Side-chain replacements in a nanobody designed against single-stranded DNA-binding protein

The starting design was a 124-residue nanobody that laid its CDR2 and CDR3 loops across the strands of single-stranded DNA-binding protein from Enterobacterales. All structures and binding changes came from computed predictions of each variant's interface, not from measurement. Residues were numbered sequentially along each chain, without an antibody numbering scheme.

Target sequence: MTAHIAAHGRLVSDVQSKATTNGNSMALARMAVSLPCHAADDGQSTFWLAVTAFGKQADFLAKHGKGDLISVSGSMNISQWTGQDGQVNTGYQVLADSVISAKTVRSGGSRRQ

Starting nanobody: EVQLVESGGGLVQPGGSLRLSCAASGFTFSSYNMSWVRQAPGKGLEWVAVIFYPGNFTDYVDSVKGRFTISRDNAKKSLYLQMNSLRAEDTAVYYCARIGFILEFGSLDGIDVRGQGTLVTVSS

Structure prediction before any mutation:
Amino acid sequence: MTAHIAAHGRLVSDVQSKATTNGNSMALARMAVSLPCHAADDGQSTFWLAVTAFGKQADFLAKHGKGDLISVSGSMNISQWTGQDGQVNTGYQVLADSVISAKTVRSGGSRRQ
Amino acid sequence: EVQLVESGGGLVQPGGSLRLSCAASGFTFSSYNMSWVRQAPGKGLEWVAVIFYPGNFTDYVDSVKGRFTISRDNAKKSLYLQMNSLRAEDTAVYYCARIGFILEFGSLDGIDVRGQGTLVTVSS
Repeated sequence: MTAHIAAHGRLVSDVQSKATTNGNSMALARMAVSLPCHAADDGQSTFWLAVTAFGKQADFLAKHGKGDLISVSGSMNISQWTGQDGQVNTGYQVLADSVISAKTVRSGGSRRQ
Repeated sequence: EVQLVESGGGLVQPGGSLRLSCAASGFTFSSYNMSWVRQAPGKGLEWVAVIFYPGNFTDYVDSVKGRFTISRDNAKKSLYLQMNSLRAEDTAVYYCARIGFILEFGSLDGIDVRGQGTLVTVSS
């Protein structure tokens, strides 16, 4: 692993989570990250990022839902796979070692100035 | 060259057991999530089990929970599936799969390499 990412964005789906019988946890989420894009009409484009977390970070991520604003950091992967229809897909994933949100600061859930 | 070679399939009676093995080569085995998937005669591909690096986090399709156990030996670059209490509906070609990316639990998405498969027949 050579790439590390830090990203701030919104969850675009519910968080999927599971735990094993020995207490290990895993969570999967997807987030939209708005990035500068000179070719776009408004100068922005959406970077779709899959978030995978284990253990404590998975437990925290699982407390969130669609629309929640989060920050993540971790090791980044890119993968390609063939879908059921034969199409090659590309995915971007972070293995989160840090997940931060309004729930981290105990502010009642909303960010404000 | 990435290769996955399955073995251990065969004919077994209902209630019996089999252990499948998958020998991996051509990549850093310990750095990849691995999975077993299966295809029953005349059916589509179905996810069976997954084992995640870096730990021993595992997950199974509900129909095999409590009967099948996925495991790995990173030193031997090998993936295993212990199948107990086999049923006729477990009859399928079983494939070892490398997971490059996962979008949701129980998904076939993210399989980037699959072996040739090993046939398991459970005859009633």

In the binder's CDR2, F52 lay against target M26 and F54, P54 also met target F54, and F57 covered target K18 to T20 and N24 to M26. Binder D59 formed a salt bridge with target K18, which also had the like charge of framework K65 nearby. In CDR3, F101, L103 and D109 gathered around target W81, I102 touched target L28, and F105 rested along target Q16 to K18. Each trial made one replacement in the binder and was compared with the parent sequence, meaning the best design up to that point.

In trial 1, G110->F, taken on its own, appeared neutral for predicted binding. The CDR3 glycine had only grazed target W81, whereas the phenylalanine packed against it. There was evidently room for a ring, but the added contact brought no clear benefit and the replacement was not kept.

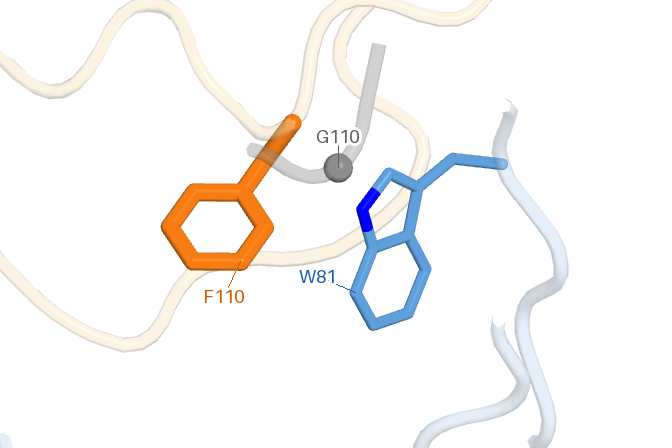
G110->F beside target W81, with the old side chain in gray, the new one in orange and target residues in blue. Each close-up shows one of several predicted models, with close polar atoms joined by dashes; the description keeps to bonds found in a majority of the models.

With F101->N engineered into the binder in trial 2, the target was predicted to find it a looser partner. The phenylalanine had contacted target A50, S79, W81, G91, Y92 and Q93, while the asparagine variant could not be placed with confidence. A small polar amide probably could not substitute for a hydrophobic group across so broad a patch.

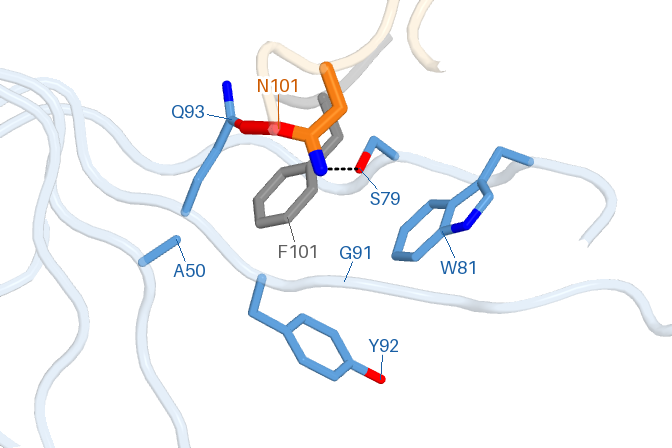
F101->N among target A50, S79, W81, G91, Y92 and Q93.

The G110->I variant of trial 3 was expected to bind less avidly than the parent sequence. Glycine had sat at the edge of target W81, and no reliable pose emerged with isoleucine. Since phenylalanine had been tolerated, bulk alone was an unlikely cause. Branching next to the backbone may have suited the loop poorly.

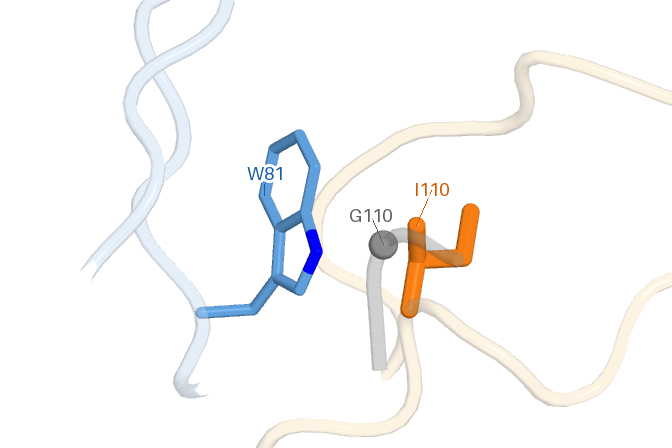
G110->I next to target W81.

By itself, I111->K in trial 4 appeared to disfavor binding in the model. This CDR3 isoleucine had made only glancing contact with target W81 and T82, and the lysine variant's position was uncertain. Those contacts explained little, though the isoleucine may have supported the loop in a way that a charged residue could not.

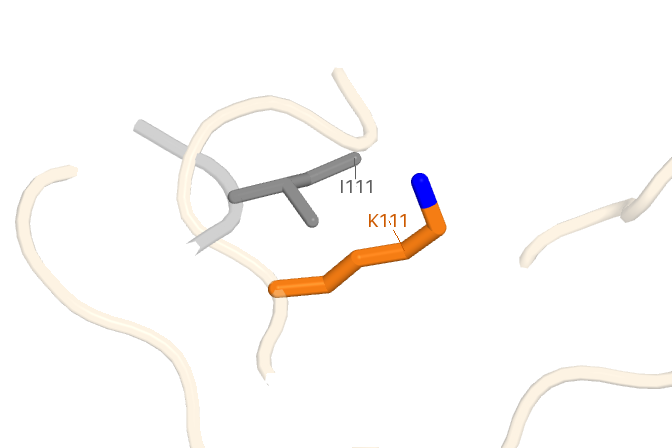
I111->K, with no target residue near enough to be drawn.

Trial 5 introduced F52->K, which was predicted to give the target a looser partner. The CDR2 ring had rested on target M26 and F54, and with lysine there was no dependable bound arrangement. Both target side chains were nonpolar, so they probably offered little compensation for drawing a charge out of water.

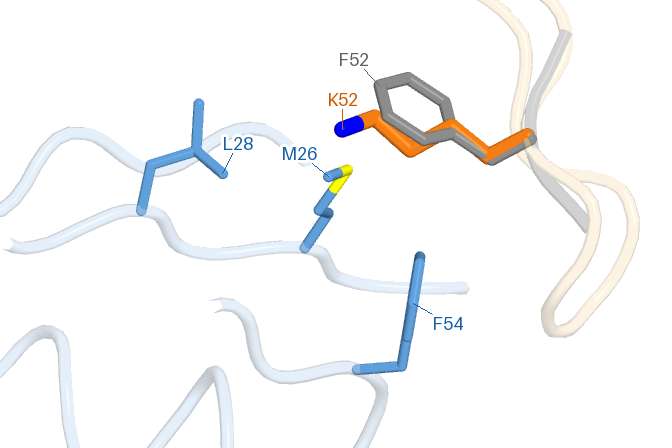
F52->K with target M26, L28 and F54, the variant superimposed on the earlier design's pose.

In trial 6, the F101->I variant was predicted to bind about as well as the parent sequence. Isoleucine retained the contacts with target S79, G91, Y92 and Q93 but gave up A50 and W81. Set beside the asparagine result, this suggested that the position needed hydrophobic bulk more than an aromatic ring. The parent sequence kept F101.

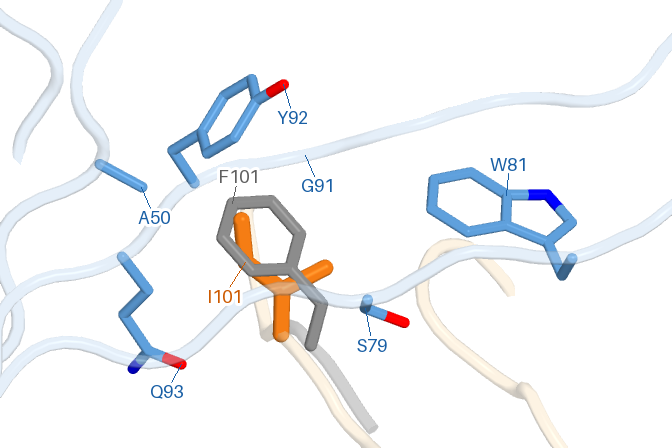
F101->I among target A50, S79, W81, G91, Y92 and Q93.

Taken alone, P54->W in trial 7 was computed to disfavor binding. The binder's compact proline had leaned on target F54, whereas the tryptophan variant had no well-defined placement. The large indole may have been hard to accommodate between CDR2 and the target's strands.

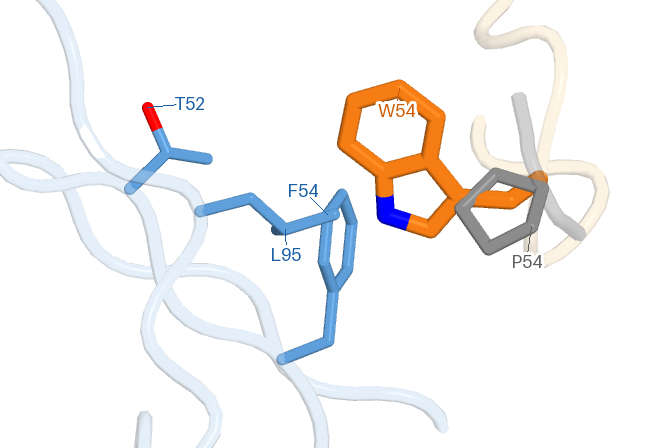
P54->W near target T52, F54 and L95.

When F52->T was built into the binder in trial 8, the target was predicted to find it a tighter partner. Threonine still contacted target M26 and F54, and the differences lay elsewhere. Binder I102 gained contact with target M26, and the backbone of binder L103 formed a hydrogen bond to target R30. Meanwhile binder P54 left target F54, binder F57 left target N24, and binder G100 lost its backbone hydrogen bond to target S79. A smaller, uncharged side chain may have let the loops settle differently around target M26 without the cost suspected for lysine. This variant became the parent sequence.

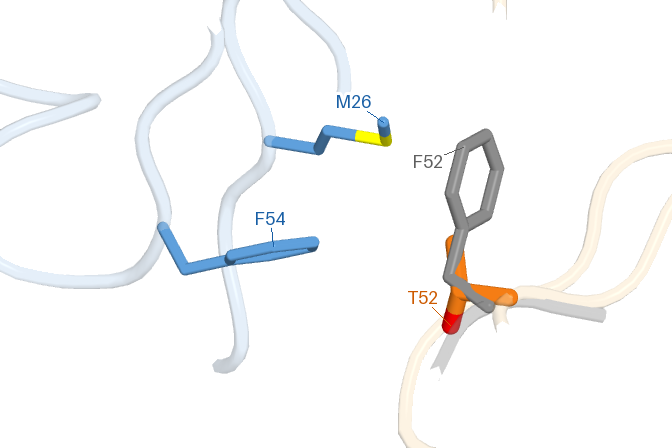
F52->T against target M26 and F54.

The P54->I variant in trial 9 was expected to bind about as avidly as the new parent sequence. Neither residue held a steady target contact, and the hydrogen bond from binder L103 to target R30 disappeared without an evident penalty. Proline thus seemed dispensable in this setting, although the earlier tryptophan had been both larger and tested in a different parent. The replacement was not carried forward.

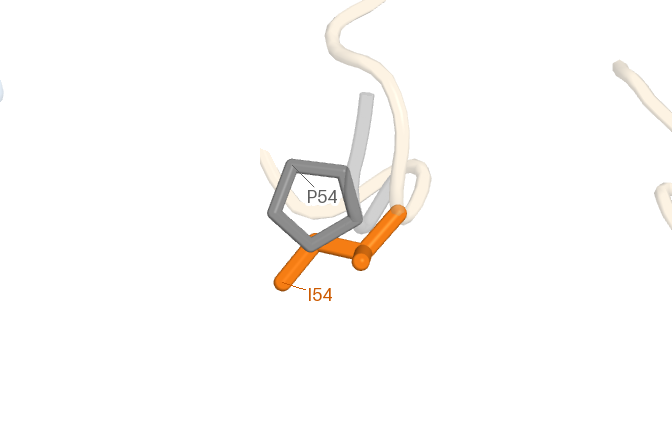
P54->I, with no target residue within drawing range.

On its own, I102->L in trial 10 appeared to disfavor predicted binding strongly. Isoleucine had packed against target M26, but the leucine variant yielded no trustworthy pose. Because these side chains are equal in size and similarly hydrophobic, the result pointed to shape, with the position of the branch perhaps governing either the fit or the conformation of CDR3.

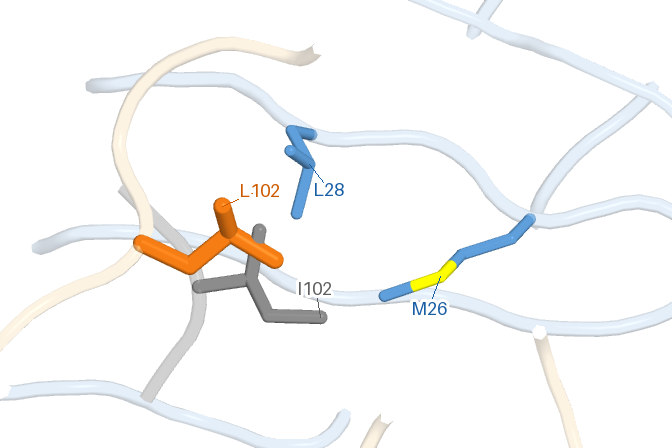
I102->L beside target M26 and L28.

With L103->F in place in trial 11, the binder was modelled as a much looser partner. Leucine had lain against target W81 while its backbone bonded to target R30, and the variant could not be positioned reliably. A rigid, wider ring may not have fitted where the aliphatic side chain did, even with an aromatic neighbor available.

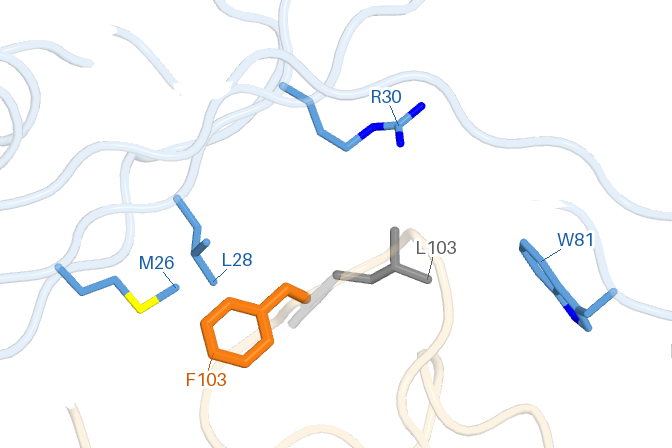
L103->F with target M26, L28, R30 and W81.

The G100->V variant of trial 12 was predicted to bind far less avidly than the parent sequence. Glycine had only skimmed target N77 and S79, and valine left the binding mode unresolved. Glycine permits close approaches and backbone angles that valine resists, so its value may have lain in letting CDR3 take the required shape.

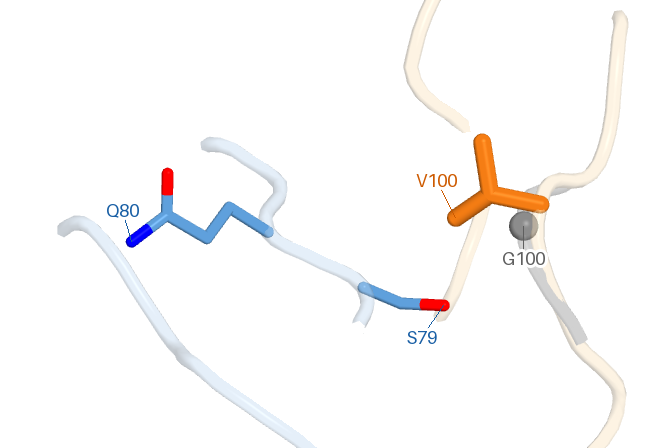
G100->V near target S79 and Q80.

In trial 13, F105->E alone was computed to disfavor binding by a wide margin. The phenylalanine had contacted target Q16, S17, K18, M26 and L28, with a backbone hydrogen bond to Q16. No convincing pose was found with glutamate. Although a carboxylate could in principle pair with target K18, it was probably a poor cover for the nonpolar M26 and L28.

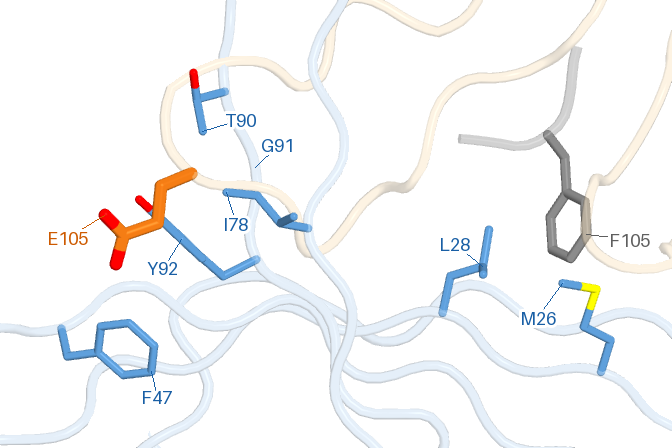
F105->E, the variant superimposed on the earlier design's pose, with target M26, L28, F47, I78, T90, G91 and Y92.

Engineering F105->Y into the binder in trial 14 was predicted to make it a far looser partner. The parent's ring had sat between the target's Q16 to K18 stretch and its M26 and L28, but the tyrosine variant's placement was doubtful. Tyrosine adds only a hydroxyl, so the site may have lacked the space or a hydrogen-bond partner for it. Together with glutamate, this suggested a preference for a wholly nonpolar side chain.

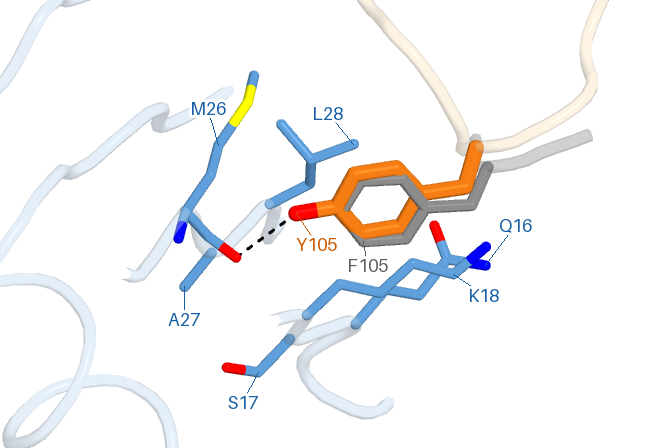
F105->Y among target Q16, S17, K18, M26, A27 and L28.

The D59->T variant in trial 15 was expected to bind much less avidly than the parent sequence. Aspartate had both touched target K18 and formed a salt bridge with it, and the threonine variant gave no clear complex. Removing the negative charge probably cost that attraction, and may also have left target K18 facing binder K65 with less to offset their repulsion.

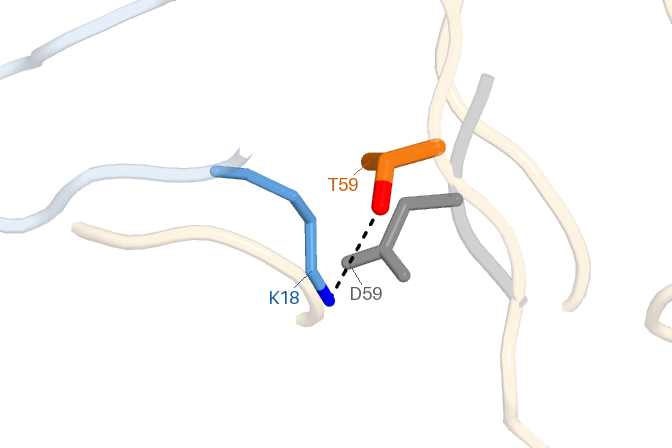
D59->T next to target K18.

Considered by itself, G110->H in trial 16 appeared to disfavor modelled binding. Where glycine had hardly reached target W81, histidine packed against it and formed a hydrogen bond, while binder L103 lost its backbone bond to target R30. That bond had also vanished harmlessly in trial 9, so the contacts did not fully explain the decline. As with phenylalanine here, more contact with target W81 brought no advantage.

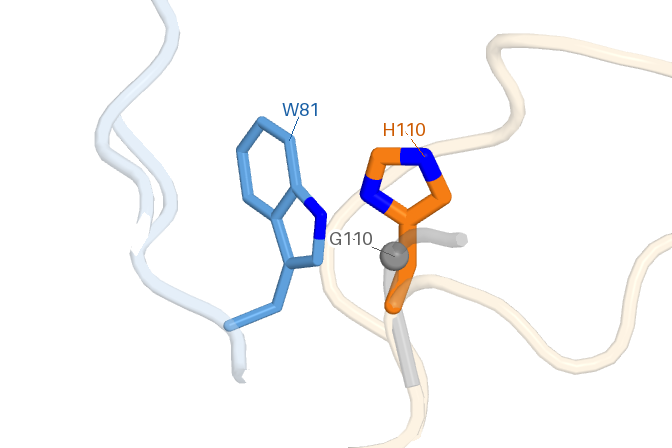
G110->H beside target W81.

Once G55->R was introduced in trial 17, the target was predicted to find the binder a far tighter partner. The CDR2 glycine had made no lasting contact, whereas arginine packed against target F54. Binder P54 also regained target F54 and reached L95, and binder F57 recovered target N24. Arginine's long chain and flat guanidinium group can both lie against an aromatic ring, which may have helped seat the whole loop. No new salt bridge appeared. This variant, which also carried T52, became the parent sequence.

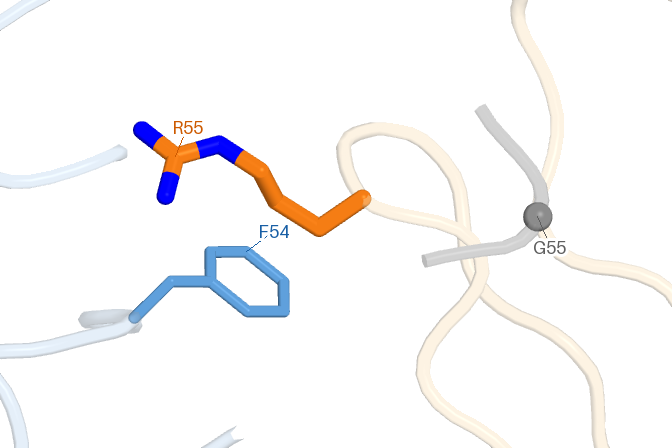
G55->R with target F54, the old binder superimposed on the new pose.

In trial 18, the L103->I variant was expected to bind about as well as the parent sequence. Both side chains rested against target W81. Given the earlier phenylalanine result, the position seemed to accept aliphatic residues of this size with either branching pattern. L103 was retained.

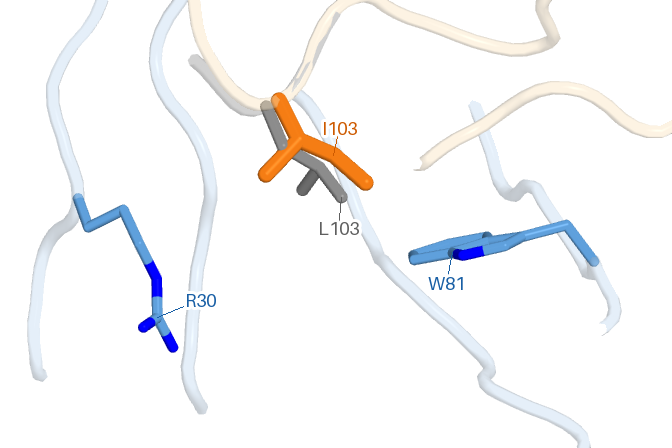
L103->I with target R30 and W81.

The best design overall combined F52->T and G55->R. It was predicted to bind far better than the starting design, with moderate confidence in the modelled interface.

Final nanobody: EVQLVESGGGLVQPGGSLRLSCAASGFTFSSYNMSWVRQAPGKGLEWVAVITYPRNFTDYVDSVKGRFTISRDNAKKSLYLQMNSLRAEDTAVYYCARIGFILEFGSLDGIDVRGQGTLVTVSS

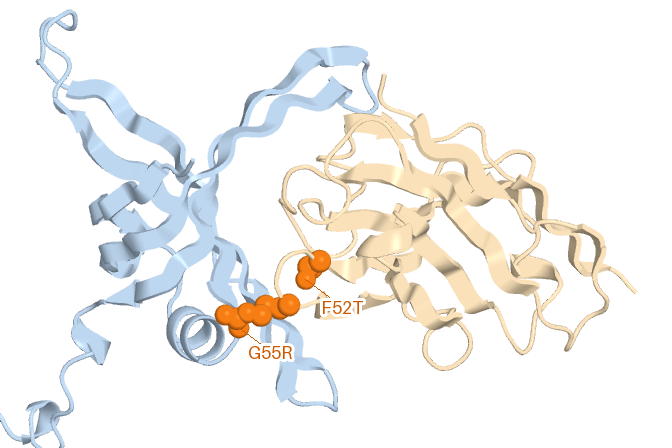
The whole final complex, with the target in pale blue, the binder in pale orange and the side chains from F52->T and G55->R as orange spheres.

For this target, the predictions favored closely fitted, mostly nonpolar side chains across the strands, supported by a salt bridge from binder D59 to target K18. In CDR2, they preferred a small, uncharged threonine at 52 against target M26 and F54, and arginine at 55 against target F54. Binder P54 packed alongside, and F57, which was never varied, covered a broad neighboring patch. In CDR3, they favored a hydrophobic phenylalanine or isoleucine at 101 over target S79 and G91 to Q93, isoleucine at 102 on target M26, leucine or isoleucine at 103 on target W81, and phenylalanine at 105 between target Q16 and L28.

The replacements to avoid, by the same predictions, were polar or charged groups at binder 101 and 105, lysine at 52 or 111, bulky rings at 54 or 103, and loss of the acid at 59. Glycine was best left at 100, and nothing tried at 110 improved on it. Even the conservative I102->L and F105->Y carried large predicted losses, so chemical similarity was a poor guarantee of fit around target M26.